Engineer: An arginine reaches out from a helix of our target, a bacterial RNA-binding protein, beside a stretch of hydrophobic side chains. We start with an antibody Fv.

Target sequence: MDKLGKILPQVLRRQPGGGRLLGTQVAVAFRSIIGAEPARLCDEVELRSGTLLVTTSSPALAHQLRLDAETIVERLNGLDLGRRVRALRVRIGRSTVVD

Starting design: VH: EVQLVESGGGVVQPGRSLRLSCAASGFTFSSYAMHWVRQAPGKGLEWVAVILSDGDNKYYADSVKGRFTISRDNSKSTLYLQMNNLRAEDTAVYYCARDKQENINPYITIPIILDYWGQGTLVTVSS VL: QSVLTQPPSVSAAPGQKVTISCSGSSSNIVFFSVSWYQQLPGTAPKLLIYDNNKRPSGIPDRFSGSKSGTSATLGITGLQTGDEADYYCGTNQFLKQILVFGGGTKLTVL

Backbone model:
């Protein structure tokens, strides 16, 4: 396998229901591209109408993702996952503080 | 015991080429990503390149892109660095180093941790 | 563009404690774990700390590491003359499969 994009979709497509997992494939690819450690700060990752919406409680991560948004979108589309990502949007989620 | 032994260093003129080798023993070479790190005389460490265990996934520091090529021969447990169009700034001790993590997945950005290092080989580029 | 910044030198007497700082940014140290390397005079570097605070086998527990925000710290207690060396922090650059090192800190044991 000579490209990252060809390997990842083949692995995911071996699962039952592979077609319904395409949005999940983009979310998994996103988490892999940015790394496991920063990915843990992403509370939600969802593809909606070509826009990858990322929710994080970290303002620092939100800033970094916005700076690198074009690069991330290019890498996601280079994987040829069957869904095109047109944009990355980042929302800052709030922690609920109890007591 | 894990051993890494570099060779191929020497004195060369600017614009010339040199090929470094690193002989590995004491571990399953084909399961590990391998790195080159250099250190100019009296200076700090500079990461140079990595090649993943499959031999196809390679990444380079910006300072050497287009001039250096990392490669490996898993059947000989040997890592290589082909250095073309050498410059005075390339003068350094060159270390080969093993990545701690086995079977690195190219999809995942993971911490780079260099757990074993060779003794280094000196490359001097002088006019 | 972010560079890991270390003090150029630190010193202390045998038996004492020192700390060595490593300052970075959100493009490296904030989001990625830090490793530390020891380079004794005339030798190759050796892994001292990985994953911010873990020690490889054979590294005594008087060596410790921590990370907070944009900074990581190497701590050395019970200093010995054999600890005199250069110390480097290292971590990943965001979105890249590359390692960045700090500039190094020379530890002198008086």
């Amino acid at each position: 396998m000579d490209k990252l994009g060809k390997i990842l979709p083949q692995v995911l497509r071996r699962q039952p229901g592979g077609g319904r997992l395409l949005g999940t494939q983009v979310a998994v690819a996103f988490r892999s591209i940015i790394g496991a450690e920063p990915a843990r700060l992403c509370d939600e990752v969802e593809l909606r109408s070509g826009t990858l919406l990322v929710t994080t409680s970290s303002p620092a991560l939100a800033h970094q993702l916005r700076l690198d948004a074009e690069t991330i979108v290019e890498r996601l589309n280079g994987l040829d996952l069957g869904r095109r990502v047109r944009a990355l949007r980042v929302r800052i989620g709030r922690s609920t503080v109890v007591d | 015991e894990v051993q890494l032994v570099e060779s191929g260093g020497g004195v060369v003129q600017p614009g010339r080429s040199l090929r470094l080798s690193c002989a590995a023993s004491g571990f399953t070479f084909s399961s590990y990503a391998m790195h080159w790190v250099r250190q100019a005389p009296g200076k700090g460490l500079e990461w140079v390149a990595v090649i993943l265990s499959d031999g196809d996934n390679k990444y380079y520091a910006d300072s050497v892109k287009g001039r250096f090529t990392i490669s490996r021969d898993n059947s000989k447990s040997t890592l290589y660095l082909q250095m073309n169009n050498l410059r005075a700034e390339d003068t350094a001790v060159y270390y080969c180093a093993r990545d701690k993590q086995e079977n690195i997945n190219p999809y995942i950005t993971i911490p780079i941790i260099l757990d074993y290092w060779g003794q280094g080989t000196l490359v001097t580029v002088s006019s | 563009q972010s560079v890991l910044t270390q003090p150029p030198s630190v010193s202390a007497a045998p038996g004492q404690k020192v700390t060595i700082s490593c300052s970075g940014s959100s493009s490296n140290i904030v989001f990625f774990s830090v490793s530390w390397y020891q380079q004794l005079p005339g030798t190759a570097p050796k892994l001292l700390i990985y994953d911010n605070n873990k020690r490889p086998s054979g590294i005594p527990d008087r060596f410790s590491g921590s990370k907070s925000g944009t900074s990581a710290t190497l701590g050395i207690t019970g200093l010995q003359t054999g600890d005199e060396a250069d110390y480097y922090c290292g971590t990943n650059q965001f979105l890249k499969q590359i390692l960045v090192f700090g500039g190094g800190t020379k530890l002198t044991v008086l």

Analyst: That is Arg75, which hydrogen-bonds to the backbone of L:Leu95. H: and L: mark the heavy and light chains, each numbered sequentially, and target residues have no prefix. Plausible as they may seem, all structures and binding effects here are computed, not measured.

Engineer: Taking that design as the template, what about H:Tyr107 to Met? This CDR-H3 tyrosine rests against Leu4, Ile7 and Leu8.

Analyst: Predicted binding is essentially unchanged, so the template stays. Methionine only grazes Asp2 and Ser32, which suggests the tyrosine's contacts contribute little in this pose.

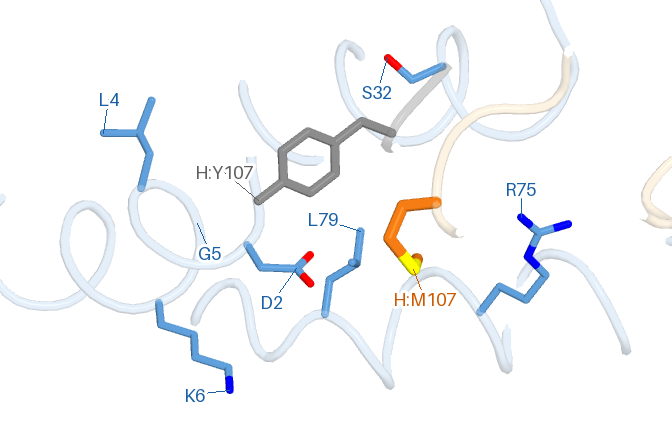
H:Tyr107 to Met near Asp2, Leu4 and Ser32, with the old side chain gray, the new one orange and target residues blue. These views use one predicted model apiece and draw its polar contacts as dashes; the description keeps to bonds found in a majority of the models.

Engineer: And L:Phe94 to Gln? That CDR-L3 ring contacts Ile34, Pro38, Gln64 and Asp68.

Analyst: It is predicted to diminish binding, and we keep phenylalanine. The mutant has no reliable placement, so I can only infer that a polar amide replaces the ring poorly beside Ile34 and Pro38.

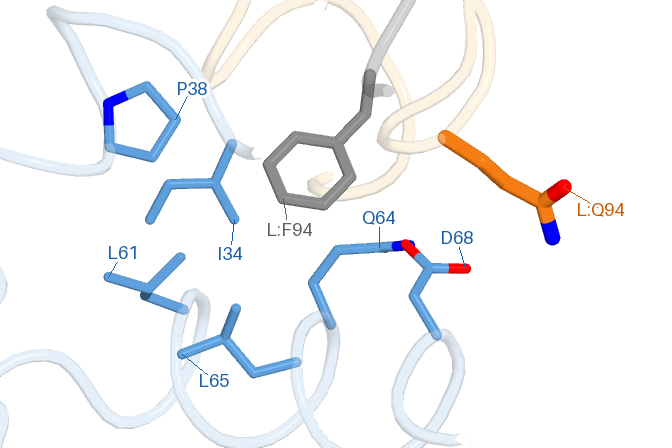
L:Phe94 to Gln among Ile34, Pro38, Gln64 and Asp68.

Engineer: H:Ile108 just brushes Ser32. What does H:Ile108 to Phe do?

Analyst: It is predicted to boost binding and becomes the template. The ring lies against Ser32, Ile33 and Leu79, probably covering hydrophobic surface that isoleucine cannot reach. The pose shifts too: H:Tyr107 meets Arg75 and Gly78, and H:Thr109 adds a backbone hydrogen bond with Ile33, while L:Phe32 leaves Pro38.

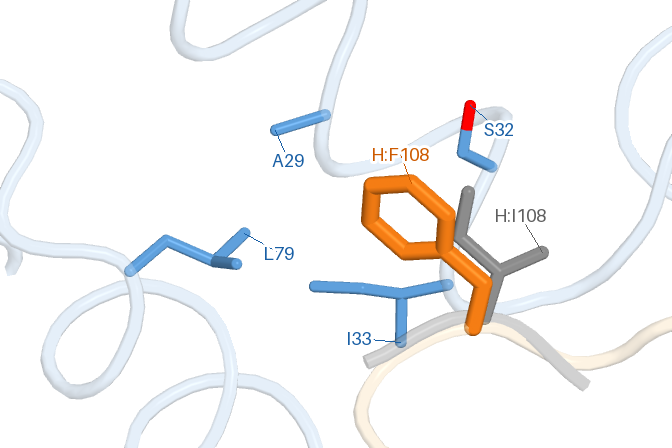
H:Ile108 to Phe beside Ser32, Ile33 and Leu79, with the old binder overlaid on the new pose.

Engineer: H:Tyr107 now lies along Arg75, Gly78 and Leu79. How about H:Tyr107 to Glu?

Analyst: Predicted binding is weaker, so tyrosine stays. Glutamate touches only Leu79 and forms no salt bridge with Arg75. H:Phe108 loses Leu79, and the new backbone bond to Ile33 disappears. A charge probably suits this largely nonpolar patch poorly.

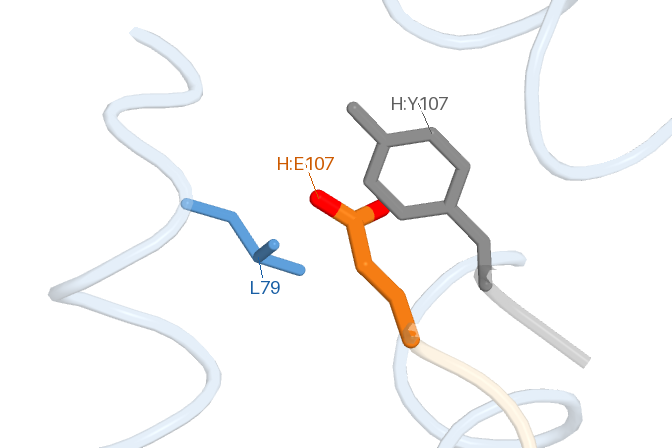
H:Tyr107 to Glu beside Leu79, with the old binder overlaid on the new pose.

Engineer: What of L:Val30 to Thr, in CDR-L1? The valine has no stable contact with the target.

Analyst: Predicted binding holds level, as does the template. Threonine makes no lasting contact either, so its hydroxyl presumably finds no partner there.

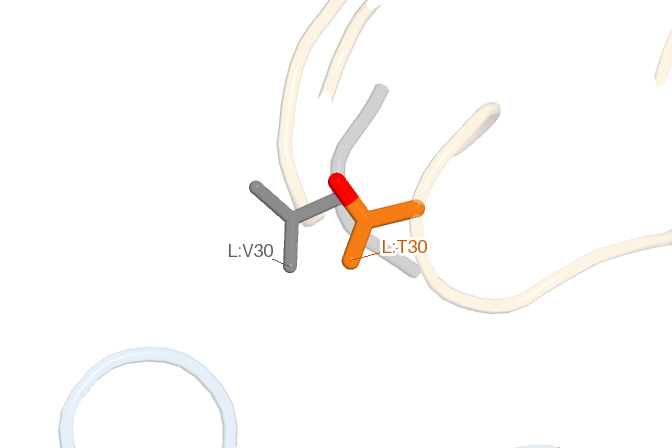
L:Val30 to Thr, with no target residue close enough to draw.

Engineer: L:Leu95 nestles among Ile33, Ile34, Asp68 and Ile72, its backbone bonded to Arg75. What about L:Leu95 to Phe?

Analyst: The mutation is predicted to diminish binding, and leucine stays. No dependable pose emerges to explain it, though a rigid ring may fit between these helices less well than leucine.

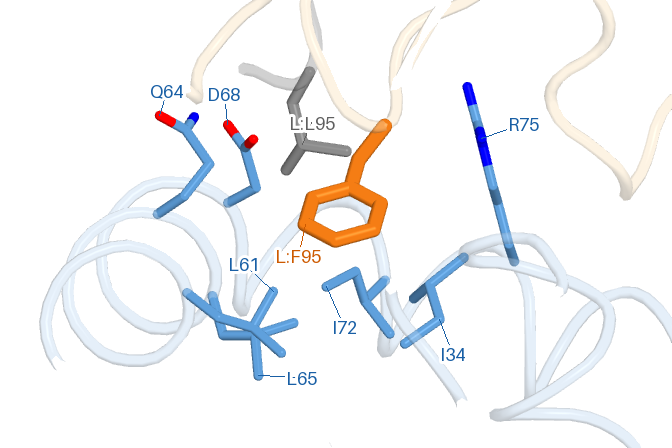
L:Leu95 to Phe near Ile34, Asp68, Ile72 and Arg75.

Engineer: Consider H:Asn105 to Leu, H:Tyr107 to Leu, L:Phe31 to Val and L:Ser33 to Val together. The asparagine has no firm contact, and the tyrosine covers Arg75, Gly78 and Leu79. L:Phe31 touches Pro38, Leu41, Ala60 and Leu61, and the serine's backbone bonds to Glu37.

Analyst: Predicted binding is weaker, and none is kept. H:Leu105 finds no partner, H:Leu107 retains only Leu79, and L:Val31 only Pro38 and Leu61. L:Val33 touches Glu37 without the hydrogen bond, and framework residue L:Lys67 loses its salt bridge to that glutamate. Both reduced packing and lost polar bonds could matter, but I cannot separate them.

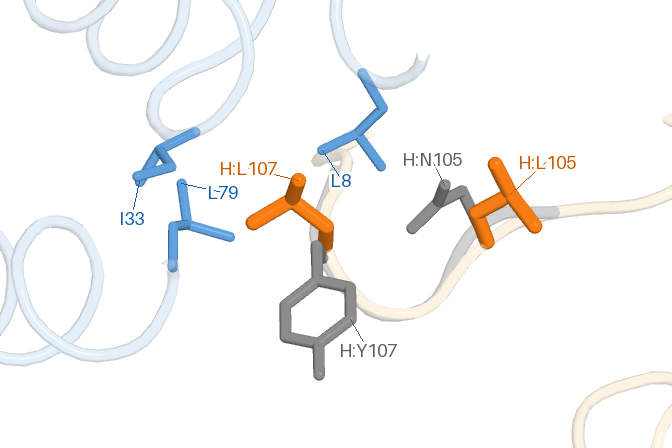
H:Tyr107 to Leu and H:Asn105 to Leu with Leu8, Ile33 and Leu79, the old binder overlaid on the new pose.

Engineer: And L:Phe31 to Tyr alone, at that patch of Pro38, Leu41, Ala60 and Leu61?

Analyst: There is no appreciable change in predicted binding, so phenylalanine remains. Tyrosine keeps most of the packing, gives up Ala60 and hydrogen-bonds to the Leu61 backbone. That bond may merely repay the cost of taking a hydroxyl out of water.

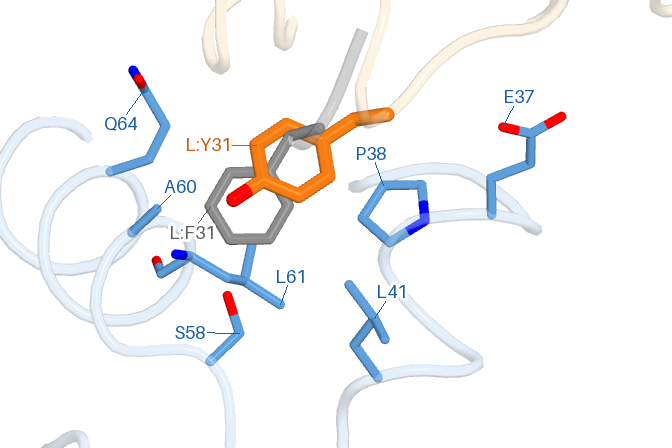
L:Phe31 to Tyr among Pro38, Leu41, Ala60 and Leu61.

Engineer: What about L:Leu95 to Thr, where leucine meets Ile33, Ile34, Asp68, Ile72 and Arg75?

Analyst: Predicted binding comes out weaker, leaving the template as it is. Threonine preserves the backbone bond to Arg75, but its packing shrinks to Ile72. H:Tyr107 also loses Arg75 and Gly78, and H:Phe108 loses Ile33. This short, polar side chain probably underfills the space.

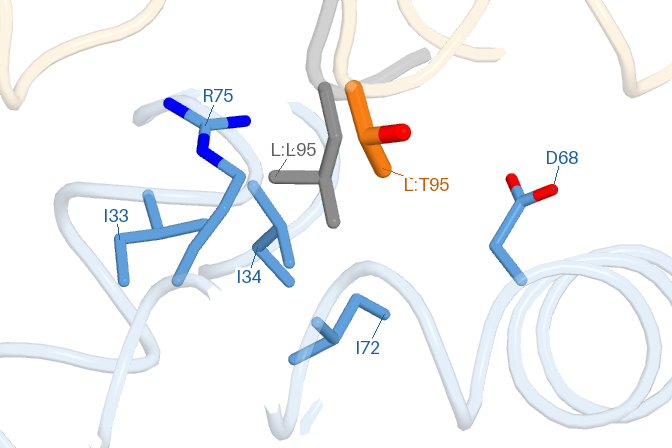
L:Leu95 to Thr near Ile33, Ile34, Ile72 and Arg75, with the old binder overlaid on the new pose.

Engineer: L:Phe32 hydrogen-bonds to Glu37 through its backbone. How does L:Phe32 to Val fare?

Analyst: It is predicted to boost binding greatly, and this mutant is the new template. Valine itself only skims Glu37. However, L:Phe31 gains Gln64, and L:Ser33 bonds to Glu37 through its side chain instead of its backbone, while L:Phe94 loses Leu61. Removing a bulky ring may let the loop settle, though the contacts hardly explain so large an effect.

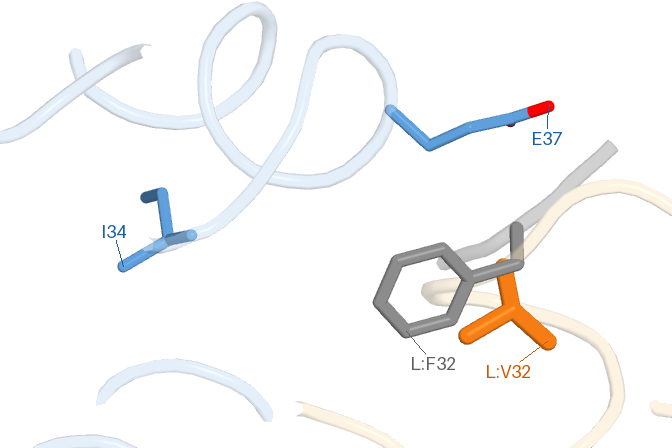
L:Phe32 to Val beside Ile34 and Glu37.

Engineer: What does H:Tyr107 to Met do in this template? The tyrosine lies against Arg75, Gly78 and Leu79, with a backbone bond to Arg75.

Analyst: Predicted binding is about the same, so it is not adopted. Methionine reproduces all those contacts, suggesting that a long nonpolar side chain can stand in for the ring.

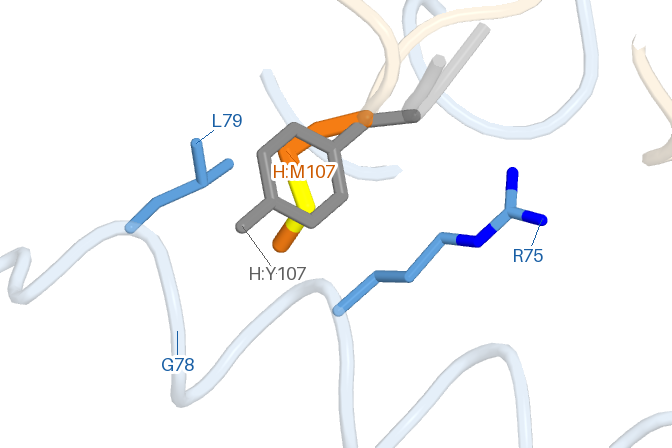
H:Tyr107 to Met against Arg75, Gly78 and Leu79.

Engineer: Now take H:Tyr107 to Val, L:Ser26 to Met, L:Val32 to Tyr and L:Leu95 to Val. H:Tyr107 and L:Leu95 hold the contacts we have described, while L:Ser26 grazes Ala60 and L:Val32 grazes Glu37.

Analyst: Predicted binding is far weaker, and the template stands. L:Met26 leans on Ala60 and L:Tyr32 bonds to the Ile34 backbone. Both new valines keep their backbone bonds to Arg75, but H:Val107 packs only against Leu79, and L:Val95 loses Ile33 and Asp68. H:Phe108 also loses Ile33 and Leu79. Thinner packing and renewed bulk at L:32 are plausible causes, neither isolated here.

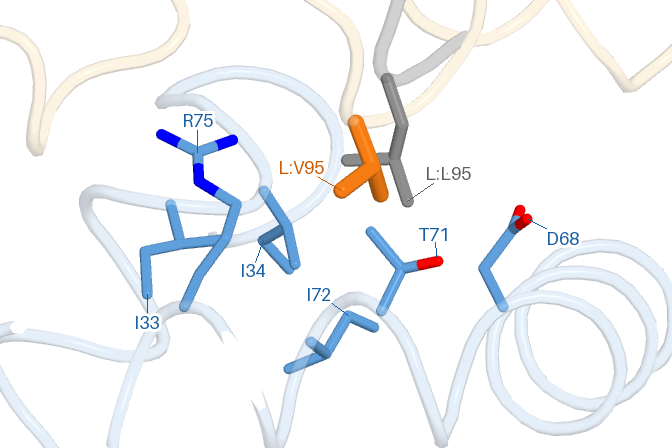
L:Leu95 to Val near Ile33, Ile34, Asp68, Ile72 and Arg75.

Engineer: How about H:Tyr107 to Ile, H:Phe108 to Val, L:Ser26 to Val and L:Phe31 to Leu? The tyrosine and serine sit as before. H:Phe108 covers Ser32, Ile33 and Leu79, and L:Phe31 covers Pro38, Ala60, Leu61 and Gln64.

Analyst: The set is predicted to diminish binding and is dropped. H:Ile107 keeps the packing but not the Arg75 bond, and L:Val26 meets Ala60 while L:Leu31 loses it. H:Val108 touches Leu4 and Ser32 only, and H:Thr109 loses its bonds to the backbone of Ser32 and Ile33. The ring at H:108 may help seat that loop, but the other mutations could share the blame.

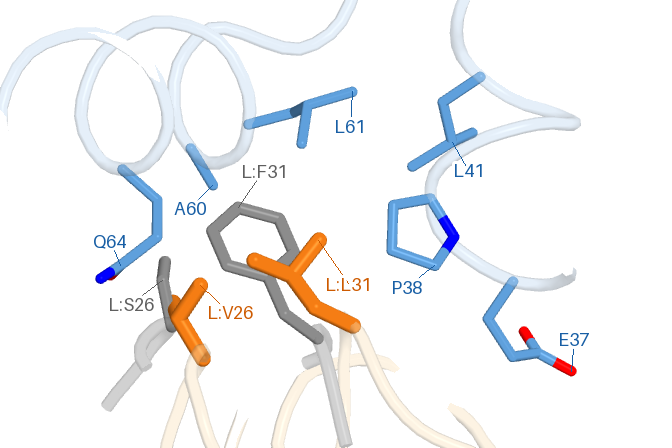
L:Phe31 to Leu and L:Ser26 to Val near Pro38, Ala60, Leu61 and Gln64.

Engineer: And H:Asp56 to Ser, H:Asn105 to Asp, H:Tyr107 to Met and L:Val30 to Gln? The CDR-H2 aspartate has no stable contact, the asparagine brushes Leu79, and the valine brushes Glu37. The tyrosine still sits against Arg75, Gly78 and Leu79.

Analyst: Predicted binding is stronger, and all four enter the template. H:Met107 preserves the tyrosine's contacts, H:Ser56 and H:Asp105 make no lasting ones, and L:Gln30 lightly touches Glu37 and Ala60. The contacts do not explain the gain. Methionine alone was neutral, so the other mutations or their combination probably matter.

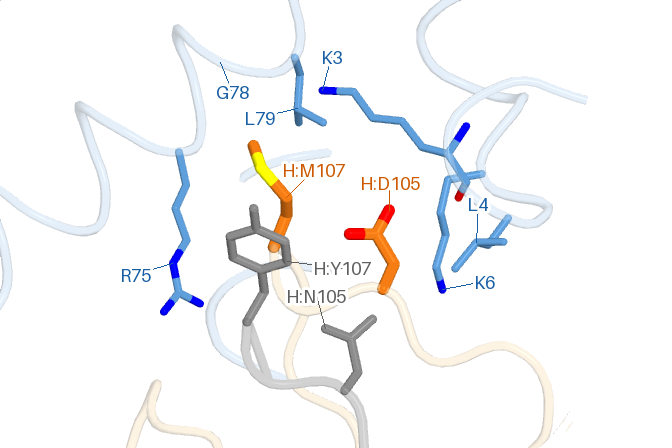
H:Tyr107 to Met and H:Asn105 to Asp, shown with Lys3, Lys6, Arg75 and Leu79.

Engineer: What about H:Asp105 to Asn, H:Met107 to Gly, L:Val32 to Gly and L:Leu95 to Phe? The aspartate is unengaged, the methionine holds those same contacts, and the valine skims Glu37. The leucine touches Ile33, Asp68 and Ile72 and bonds to Arg75.

Analyst: Together they are predicted to diminish binding, so the template is retained. H:Asn105 stays unengaged and L:Gly32 still skims Glu37. H:Gly107 keeps its backbone bond but loses all packing. L:Phe95 adds Thr71 and lies against Arg75 without the hydrogen bond. Those losses, or loops loosened by glycine, may be responsible.

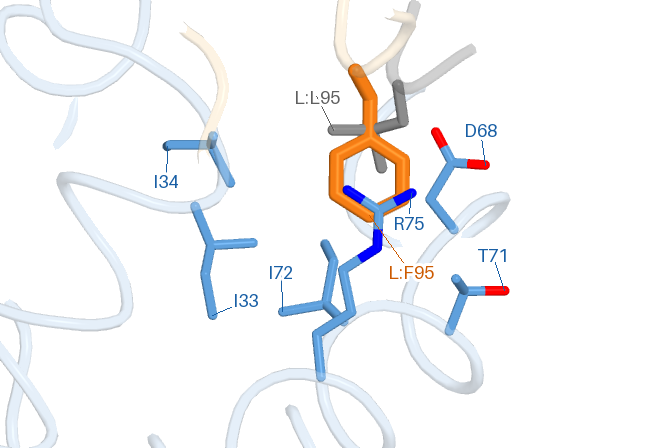
L:Leu95 to Phe among Ile33, Asp68, Thr71, Ile72 and Arg75.

Engineer: Which design comes out best overall?

Analyst: The template carrying H:Asp56 to Ser, H:Asn105 to Asp, H:Tyr107 to Met, H:Ile108 to Phe, L:Val30 to Gln and L:Phe32 to Val. Its predicted binding is far stronger than the starting design's, with moderate confidence in the modelled interface.

Final design: VH: EVQLVESGGGVVQPGRSLRLSCAASGFTFSSYAMHWVRQAPGKGLEWVAVILSDGSNKYYADSVKGRFTISRDNSKSTLYLQMNNLRAEDTAVYYCARDKQENIDPMFTIPIILDYWGQGTLVTVSS VL: QSVLTQPPSVSAAPGQKVTISCSGSSSNIQFVSVSWYQQLPGTAPKLLIYDNNKRPSGIPDRFSGSKSGTSATLGITGLQTGDEADYYCGTNQFLKQILVFGGGTKLTVL

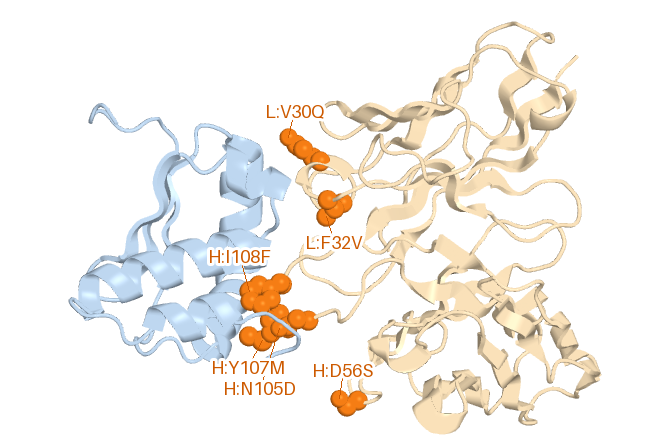
The final complex, with the target pale blue, the binder pale orange and side chains that differ from the start as orange spheres.

Engineer: So what does this target want from a binder?

Analyst: The predictions favor well-fitted hydrophobic side chains along its helices. That means phenylalanine at H:108 against Ile33 and Leu79, phenylalanine at L:94 by Ile34 and Gln64, and leucine at L:95 by Ile33 and Ile72. Phenylalanine or tyrosine suits L:31 over Pro38 and Leu61, tyrosine or methionine suits H:107, and L:32 does better with valine than with phenylalanine.

Polar bonds complete the modelled interface. H:Thr109 pairs with the backbone of Ser32 and Ile33, the backbones of H:107 and L:95 engage Arg75, and L:Asn52 and L:Lys67 meet Glu37.

The predictions argue against glutamate at H:107, glutamine at L:94, and threonine or phenylalanine at L:95. Shrinking several of the packing side chains at once also looks unfavorable, even when new contacts appear elsewhere.